The target was an XRE family transcriptional regulator from Ktedonobacterales.

Target sequence: MPRLRLRVKEVSQEKGVSIMMLSRKSYLALNTIRSIYHNPYRRVGTDTLQKLAKALEVSIFDLMEEVPDEEPGEKK

Starting nanobody, numbered sequentially along the chain: QVKLEESGGGLVQAGGSLRLSCAASGRTSSIDSMGWFRQTPGKERELVAAIFWLTGFTHYADSVKGRFTISRDNAKSTVYLQMNSLKPEDTAVYYCAAKRPPYRFDYWGPGTQVTVSS

Predicted starting complex, target first:
């Protein structure tokens, strides 16, 4: 089955937003963001994604990508 | 490259419905999602609805939830936006957009005007 992968760490780095600043701007606990950074396949609710997207000034679709599950190594 | 062509816009009375279509051609296998943005003069484009190509995961702007439905036909590389219960505030140019990972939405159609009269 194809999977959704979160790009939160990558987008935060592109925007120059530290993990601490992201926690402040999104109103999410630092451990929640750290967990997402370490497991980008973690399920998160739409509300969490919207908070992150607002904090990073992108759409929630910019925080996600679709990964086919048939070829390991197709993406990093 | 990817080419996007919108159709289905026009003039409709408030409470009416329209269905927008967007066909993608070219290197469409690299696209992971497609969606619709809209823009009124003097404002930035806003995301209306988007769908991931394989999983079918969707997201809608709050202003259109319950009224608009995005869908896809993978065999035709086409996305649709069914717009019901239209309001004058939905008047805008609607743009089809496509995203390739890891990039943001970076392919855009020319836009189609939707005008909702009271």
């Amino acid at each position: 089955m194809p999977r959704l992968r979160l790009r939160v760490k990558e987008v935060s780095q592109e925007k120059g937003v530290s993990i601490m600043m992201l926690s402040r701007k999104s109103y999410l606990a630092l451990n929640t963001i750290r967990s997402i950074y370490h497991n980008p396949y973690r399920r998160v609710g739409t509300d969490t994604l919207q908070k992150l997207a607002k904090a990073l000034e992108v759409s929630i679709f910019d925080l996600m990508e679709e990964v086919p599950d048939e070829e390991p190594g197709e993406k990093k | 490259q990817v080419k996007l062509e919108e159709s289905g816009g026009g003039l409709v009375q408030a409470g009416g419905s329209l269905r927008l279509s967007c066909a993608a051609s070219g290197r469409t296998s690299s696209i992971d999602s497609m969606g619709w943005f809209r823009q009124t003069p003097g404002k930035e484009r806003e995301l209306v609805a988007a769908i991931f190509w394989l999983t079918g995961f969707t997201h809608y702007a709050d202003s259109v939830k319950g009224r608009f439905t995005i869908s896809r036909d993978n065999a035709k590389s086409t996305v649709y936006l069914q717009m019901n219960s239209l309001k004058p505030e939905d008047t805008a140019v609607y743009y089809c957009a496509a995203k390739r990972p890891p990039y943001r939405f970076d392919y855009w159609g020319p836009g189609t005007q939707v005008t909702v009269s009271s």

All structures and binding outcomes described here were computational predictions, and none was measured.

The first design changed the binder's aspartate 32 to serine and leucine 54 to phenylalanine, and predicted binding weakened. Asp32 in CDR1 had hydrogen-bonded to the backbone of target Glu66, while Leu54 in CDR2 had rested against target Pro2 and Glu66 and made a backbone hydrogen bond to the latter. The variant had no reliable pose, so neither mutation could be singled out.

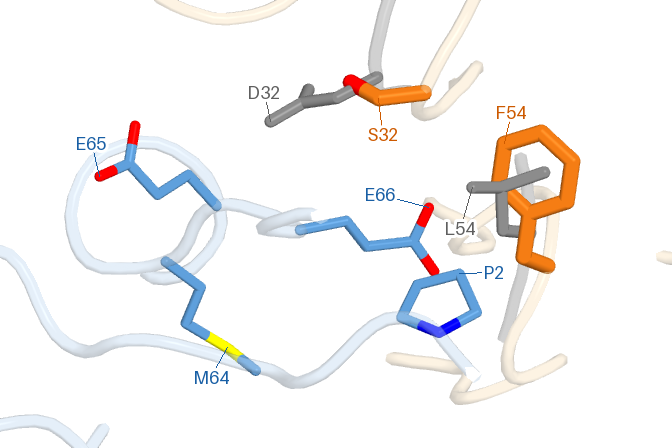
Leucine 54 to phenylalanine and aspartate 32 to serine near target Pro2, Met64, Glu65 and Glu66, with old side chains gray, new ones orange and target residues blue. Dashes in these pictures mark polar contacts in a single prediction; a bond that most other predictions lack is treated as absent in the text.

With phenylalanine 57 to asparagine and proline 102 to isoleucine, modelled engagement of the target waned. Phe57 in CDR2 had covered a hydrophobic patch of target Leu4, Phe61 and Met64, and the backbone of Pro102 in CDR3 had bonded to target Arg7. A small polar amide seemed a poor fit for that patch, although the complex was too uncertain to show it.

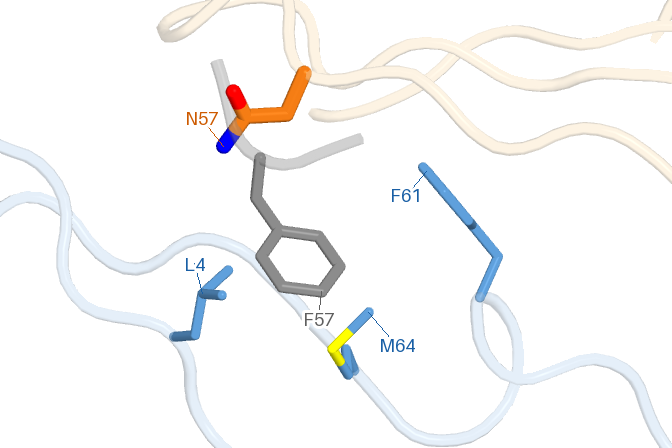
Phenylalanine 57 to asparagine, with target Leu4, Phe61 and Met64.

The binder with serine 33 to tryptophan and phenylalanine 57 to histidine was expected to bind less avidly than the running best. Ser33 in CDR1 had sat against target Phe61, perhaps leaving no room for an indole, and histidine offered the hydrophobic patch a more polar ring. No dependable pose emerged to test either idea.

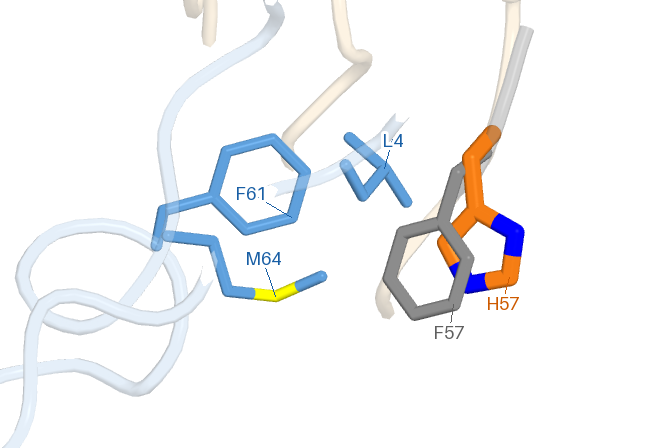
Phenylalanine 57 to histidine, laid onto the earlier pose, with target Leu4, Phe61 and Met64.

In silico, the affinity of the leucine 54 to proline variant declined relative to the running best. The complex could not be placed with confidence. Proline lacks an amide hydrogen and constrains a loop, so it plausibly disrupted the backbone hydrogen bond to target Glu66.

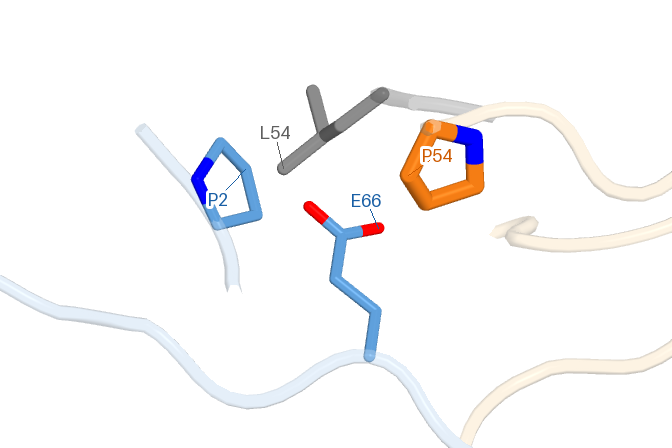
Leucine 54 to proline, with target Pro2 and Glu66.

With phenylalanine 57 to isoleucine and arginine 104 to serine, predicted binding fell. Arg104 in CDR3 had formed a salt bridge with target Glu14 and leaned on Asp62, albeit near the like charge of Lys15. Serine could not replace that bridge, and isoleucine kept hydrophobicity without the flat ring. Either loss might have explained the lack of a convincing pose.

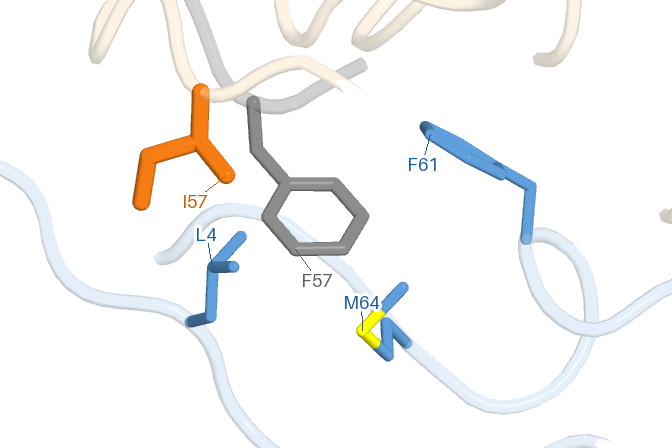
Phenylalanine 57 to isoleucine, with target Leu4, Phe61 and Met64.

Computed engagement by the variant carrying aspartate 32 to glycine and phenylalanine 57 to tyrosine diminished, again without a well-defined complex. Glycine removed the side chain that had reached the backbone of target Glu66, and tyrosine brought a hydroxyl to a nonpolar patch. Every replacement of Phe57 so far had fared worse, but always alongside another mutation.

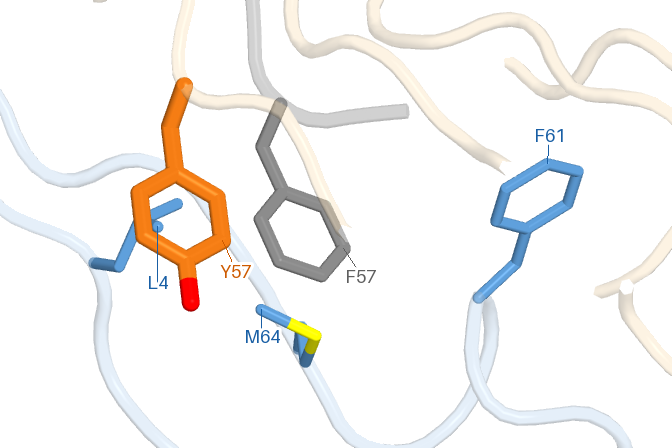
Phenylalanine 57 to tyrosine, with target Leu4, Phe61 and Met64.

The binder with leucine 54 to arginine was predicted to bind about as avidly as the running best, and was not kept. Arg54 preserved the contacts with target Pro2 and Glu66 and the backbone hydrogen bond, but formed no salt bridge. The main chain appeared to matter more here than side-chain charge.

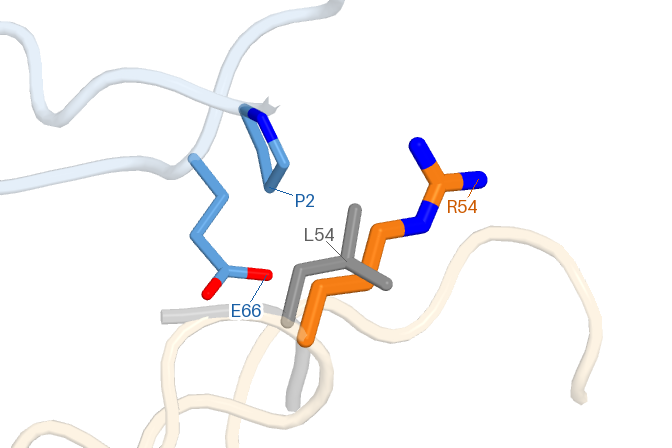
Leucine 54 to arginine, with target Pro2 and Glu66.

With tryptophan 53 to leucine and tyrosine 103 to serine, computed affinity improved, and this design became the running best. Residue 53 in CDR2 only grazed target Glu66 before and after, and residue 103 in CDR3 had no persistent target contact in either form. Both mutations removed a large peripheral aromatic, but the contacts did not explain the gain.

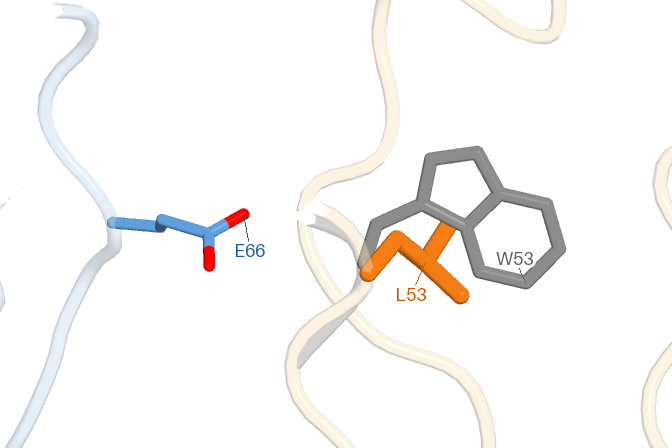
Tryptophan 53 to leucine, with target Glu66.

With proline 102 to glycine, predicted binding improved greatly, and the mutation was carried forward. Gly102 kept the backbone hydrogen bond to target Arg7 and added one to Glu65. Removing the proline ring freed an amide hydrogen and loosened CDR3, which probably allowed the new bond. The gain came even though binder Arg104 lost its salt bridge to target Glu14 in this model.

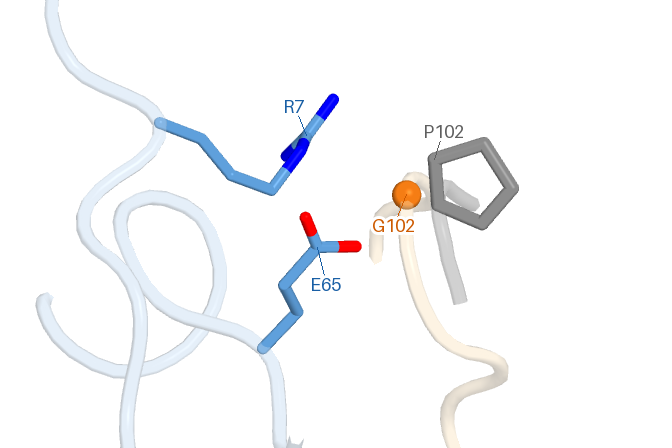
Proline 102 to glycine, with target Arg7 and Glu65.

Modelled engagement by the phenylalanine 52 to asparagine variant dropped sharply. Phe52 in CDR2 had lain at the heart of the interface, against target Leu4, Phe61, Met64, Glu65 and Glu66. This mutation alone left no credible pose, suggesting that a small polar group could not fill the space of the ring.

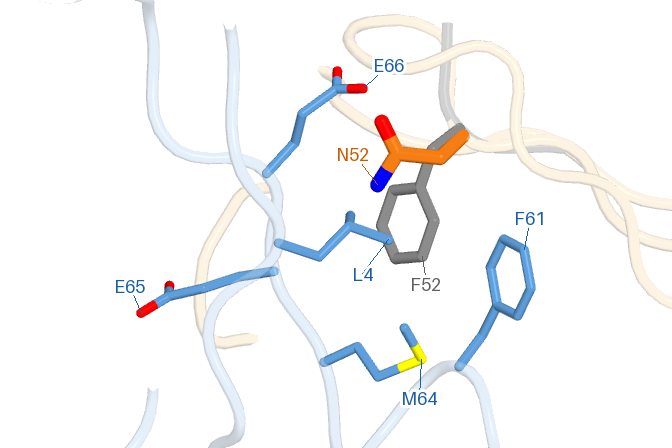
Phenylalanine 52 to asparagine, laid onto the earlier pose, with target Leu4, Phe61, Met64, Glu65 and Glu66.

The binder with phenylalanine 52 to glutamate and phenylalanine 57 to isoleucine was expected to bind far less avidly than the running best. Both rings over the hydrophobic patch were gone, and no trustworthy complex was found. A carboxylate at 52 would presumably have been costly to bury, and repelled by target Glu65 and Glu66.

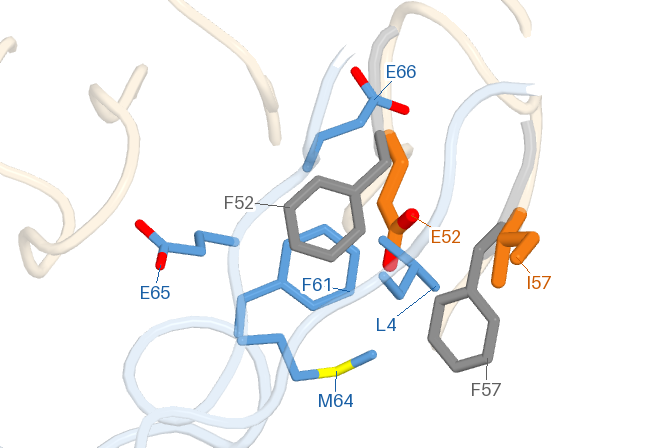
Phenylalanine 52 to glutamate and phenylalanine 57 to isoleucine, laid onto the earlier pose, with target Leu4, Phe61, Met64, Glu65 and Glu66.

In silico, the affinity of the variant with aspartate 32 to glutamate and lysine 99 to aspartate declined steeply. Lys99 in CDR3 had lain against target Phe61 and hydrogen-bonded to the backbone of Met64. Aspartate could neither reach as far nor donate that bond, and it brought negative charge toward an acidic stretch. The pose was unresolved, and the longer side chain at 32 may also have contributed.

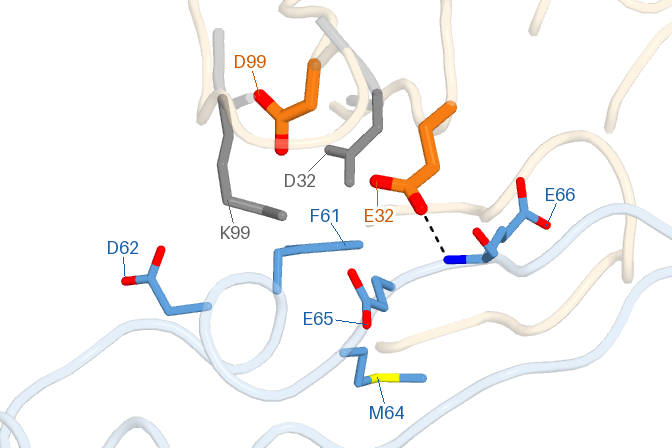
Aspartate 32 to glutamate and lysine 99 to aspartate, with target Phe61, Asp62, Met64, Glu65 and Glu66.

With lysine 99 to asparagine and serine 103 to glutamine, predicted binding weakened greatly and the pose was again uncertain. Ser103 had only brushed target Arg7 and Asp62, so the loss of lysine's reach and charge seemed the likelier cause, although neither mutation was tested alone.

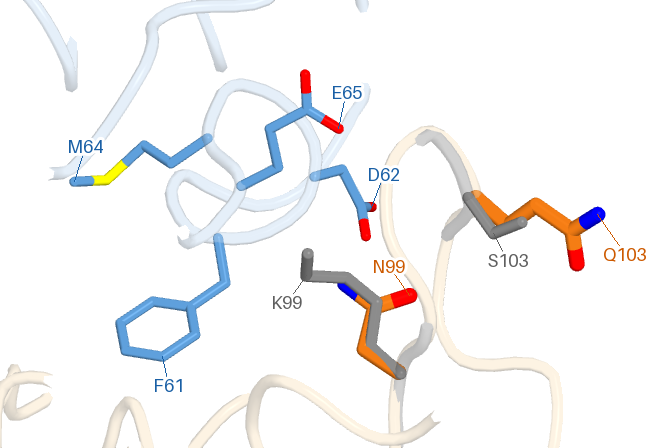
Lysine 99 to asparagine and serine 103 to glutamine, laid onto the earlier pose, with target Phe61, Asp62, Met64 and Glu65.

Computed engagement by the variant with glycine 56 to glutamate and threonine 58 to isoleucine intensified, making it the running best. In CDR2, residue 56 still only skimmed target Glu66, and residue 58 stayed clear of the target. Elsewhere, the binder's framework Phe37 met target Ser59, Thr55 reached target Arg3, and the Ser103 backbone bonded to target Arg7, while His59 lost touch with target Gln50. The effect looked indirect, perhaps a small reseating of the binder.

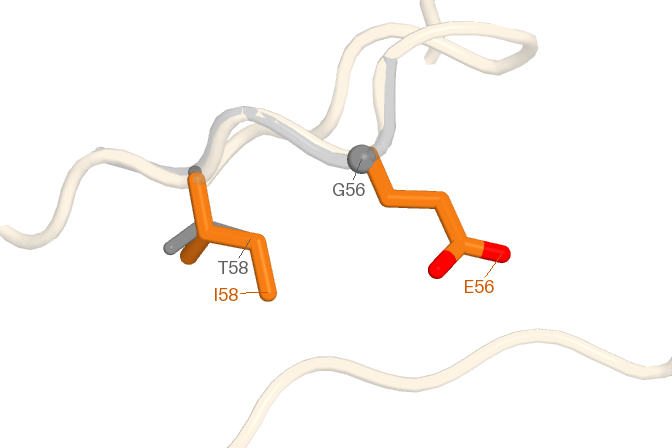
Glycine 56 to glutamate and threonine 58 to isoleucine, with no target residue close enough to be drawn.

The binder with histidine 59 to tryptophan and glycine 102 to tryptophan was predicted to bind less avidly than the running best. His59 in CDR2 had touched target Ile60 and Phe61, whereas Trp59 kept only Ile60. Trp102 retained the backbone bonds to target Arg7 and Glu65, so these did not require glycine. However, the contact of Phe37 with target Ser59 and the bond from Ser103 to target Arg7 disappeared, suggesting that the added bulk disturbed the fit.

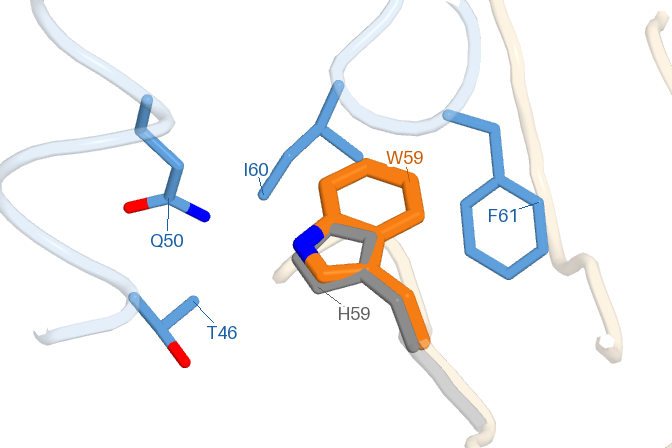
Histidine 59 to tryptophan, with target Thr46, Gln50, Ile60 and Phe61.

In silico, the affinity of the variant with leucine 54 to asparagine and threonine 55 to valine was on par with the running best, and it was not retained. Val55 kept threonine's contacts with target Pro2, Arg3, Leu4 and Glu66 but lost the side-chain hydrogen bond to Glu66. Asn54 supplied a new one, possibly in compensation, and both backbone bonds survived. The Leu53 backbone also gained a bond to target Glu66, while Phe37 parted from target Ser59.

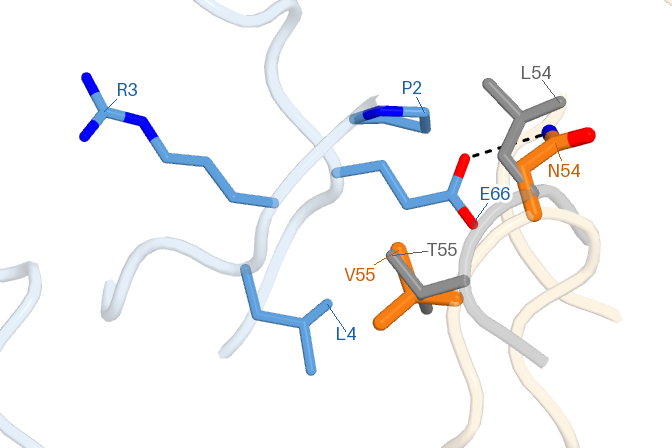
Threonine 55 to valine and leucine 54 to asparagine, with target Pro2, Arg3, Leu4 and Glu66.

The best design overall therefore combined tryptophan 53 to leucine, glycine 56 to glutamate, threonine 58 to isoleucine, proline 102 to glycine and tyrosine 103 to serine. It was predicted to bind far better than the starting nanobody, with a confidently modelled interface that again included the salt bridge between binder Arg104 and target Glu14.

Final sequence: QVKLEESGGGLVQAGGSLRLSCAASGRTSSIDSMGWFRQTPGKERELVAAIFLLTEFIHYADSVKGRFTISRDNAKSTVYLQMNSLKPEDTAVYYCAAKRPGSRFDYWGPGTQVTVSS

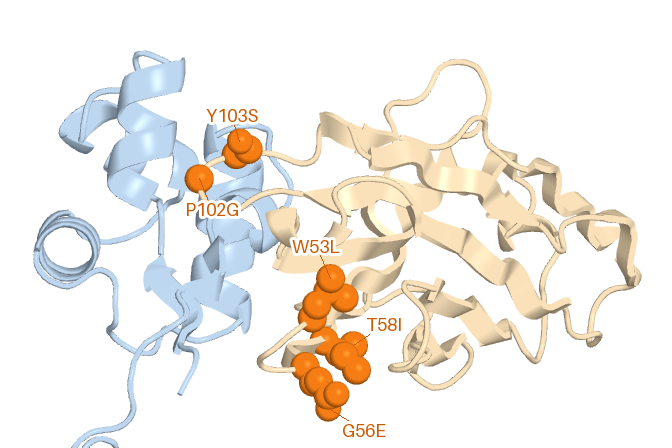
The final complex, with the target pale blue, the binder pale orange and the side chains that differ from the start as orange spheres.

Taken together, the predictions favored aromatic cover for the target's Leu4, Phe61 and Met64. Binder Phe52 had the clearest support, with Phe57 beside it and Ser33, Ala50, His59 and Phe105 also surrounding target Phe61. They favored a long, positive lysine at 99 to reach the backbone of target Met64, and keeping Asp32 and Arg104, although these were never changed alone.

Around that core, the models favored main-chain hydrogen bonds, from binder 54 and 55 to target Glu66, from 102 to Arg7 and Glu65, and from 103 to Arg7. Glycine suited 102, while 54 accepted leucine, arginine or, alongside Val55, asparagine. The changes to avoid were proline at 54 or 102 and polar or acidic residues at 52, and probably also short or acidic residues at 99, replacement of Phe57, and bulky additions beside target Phe61.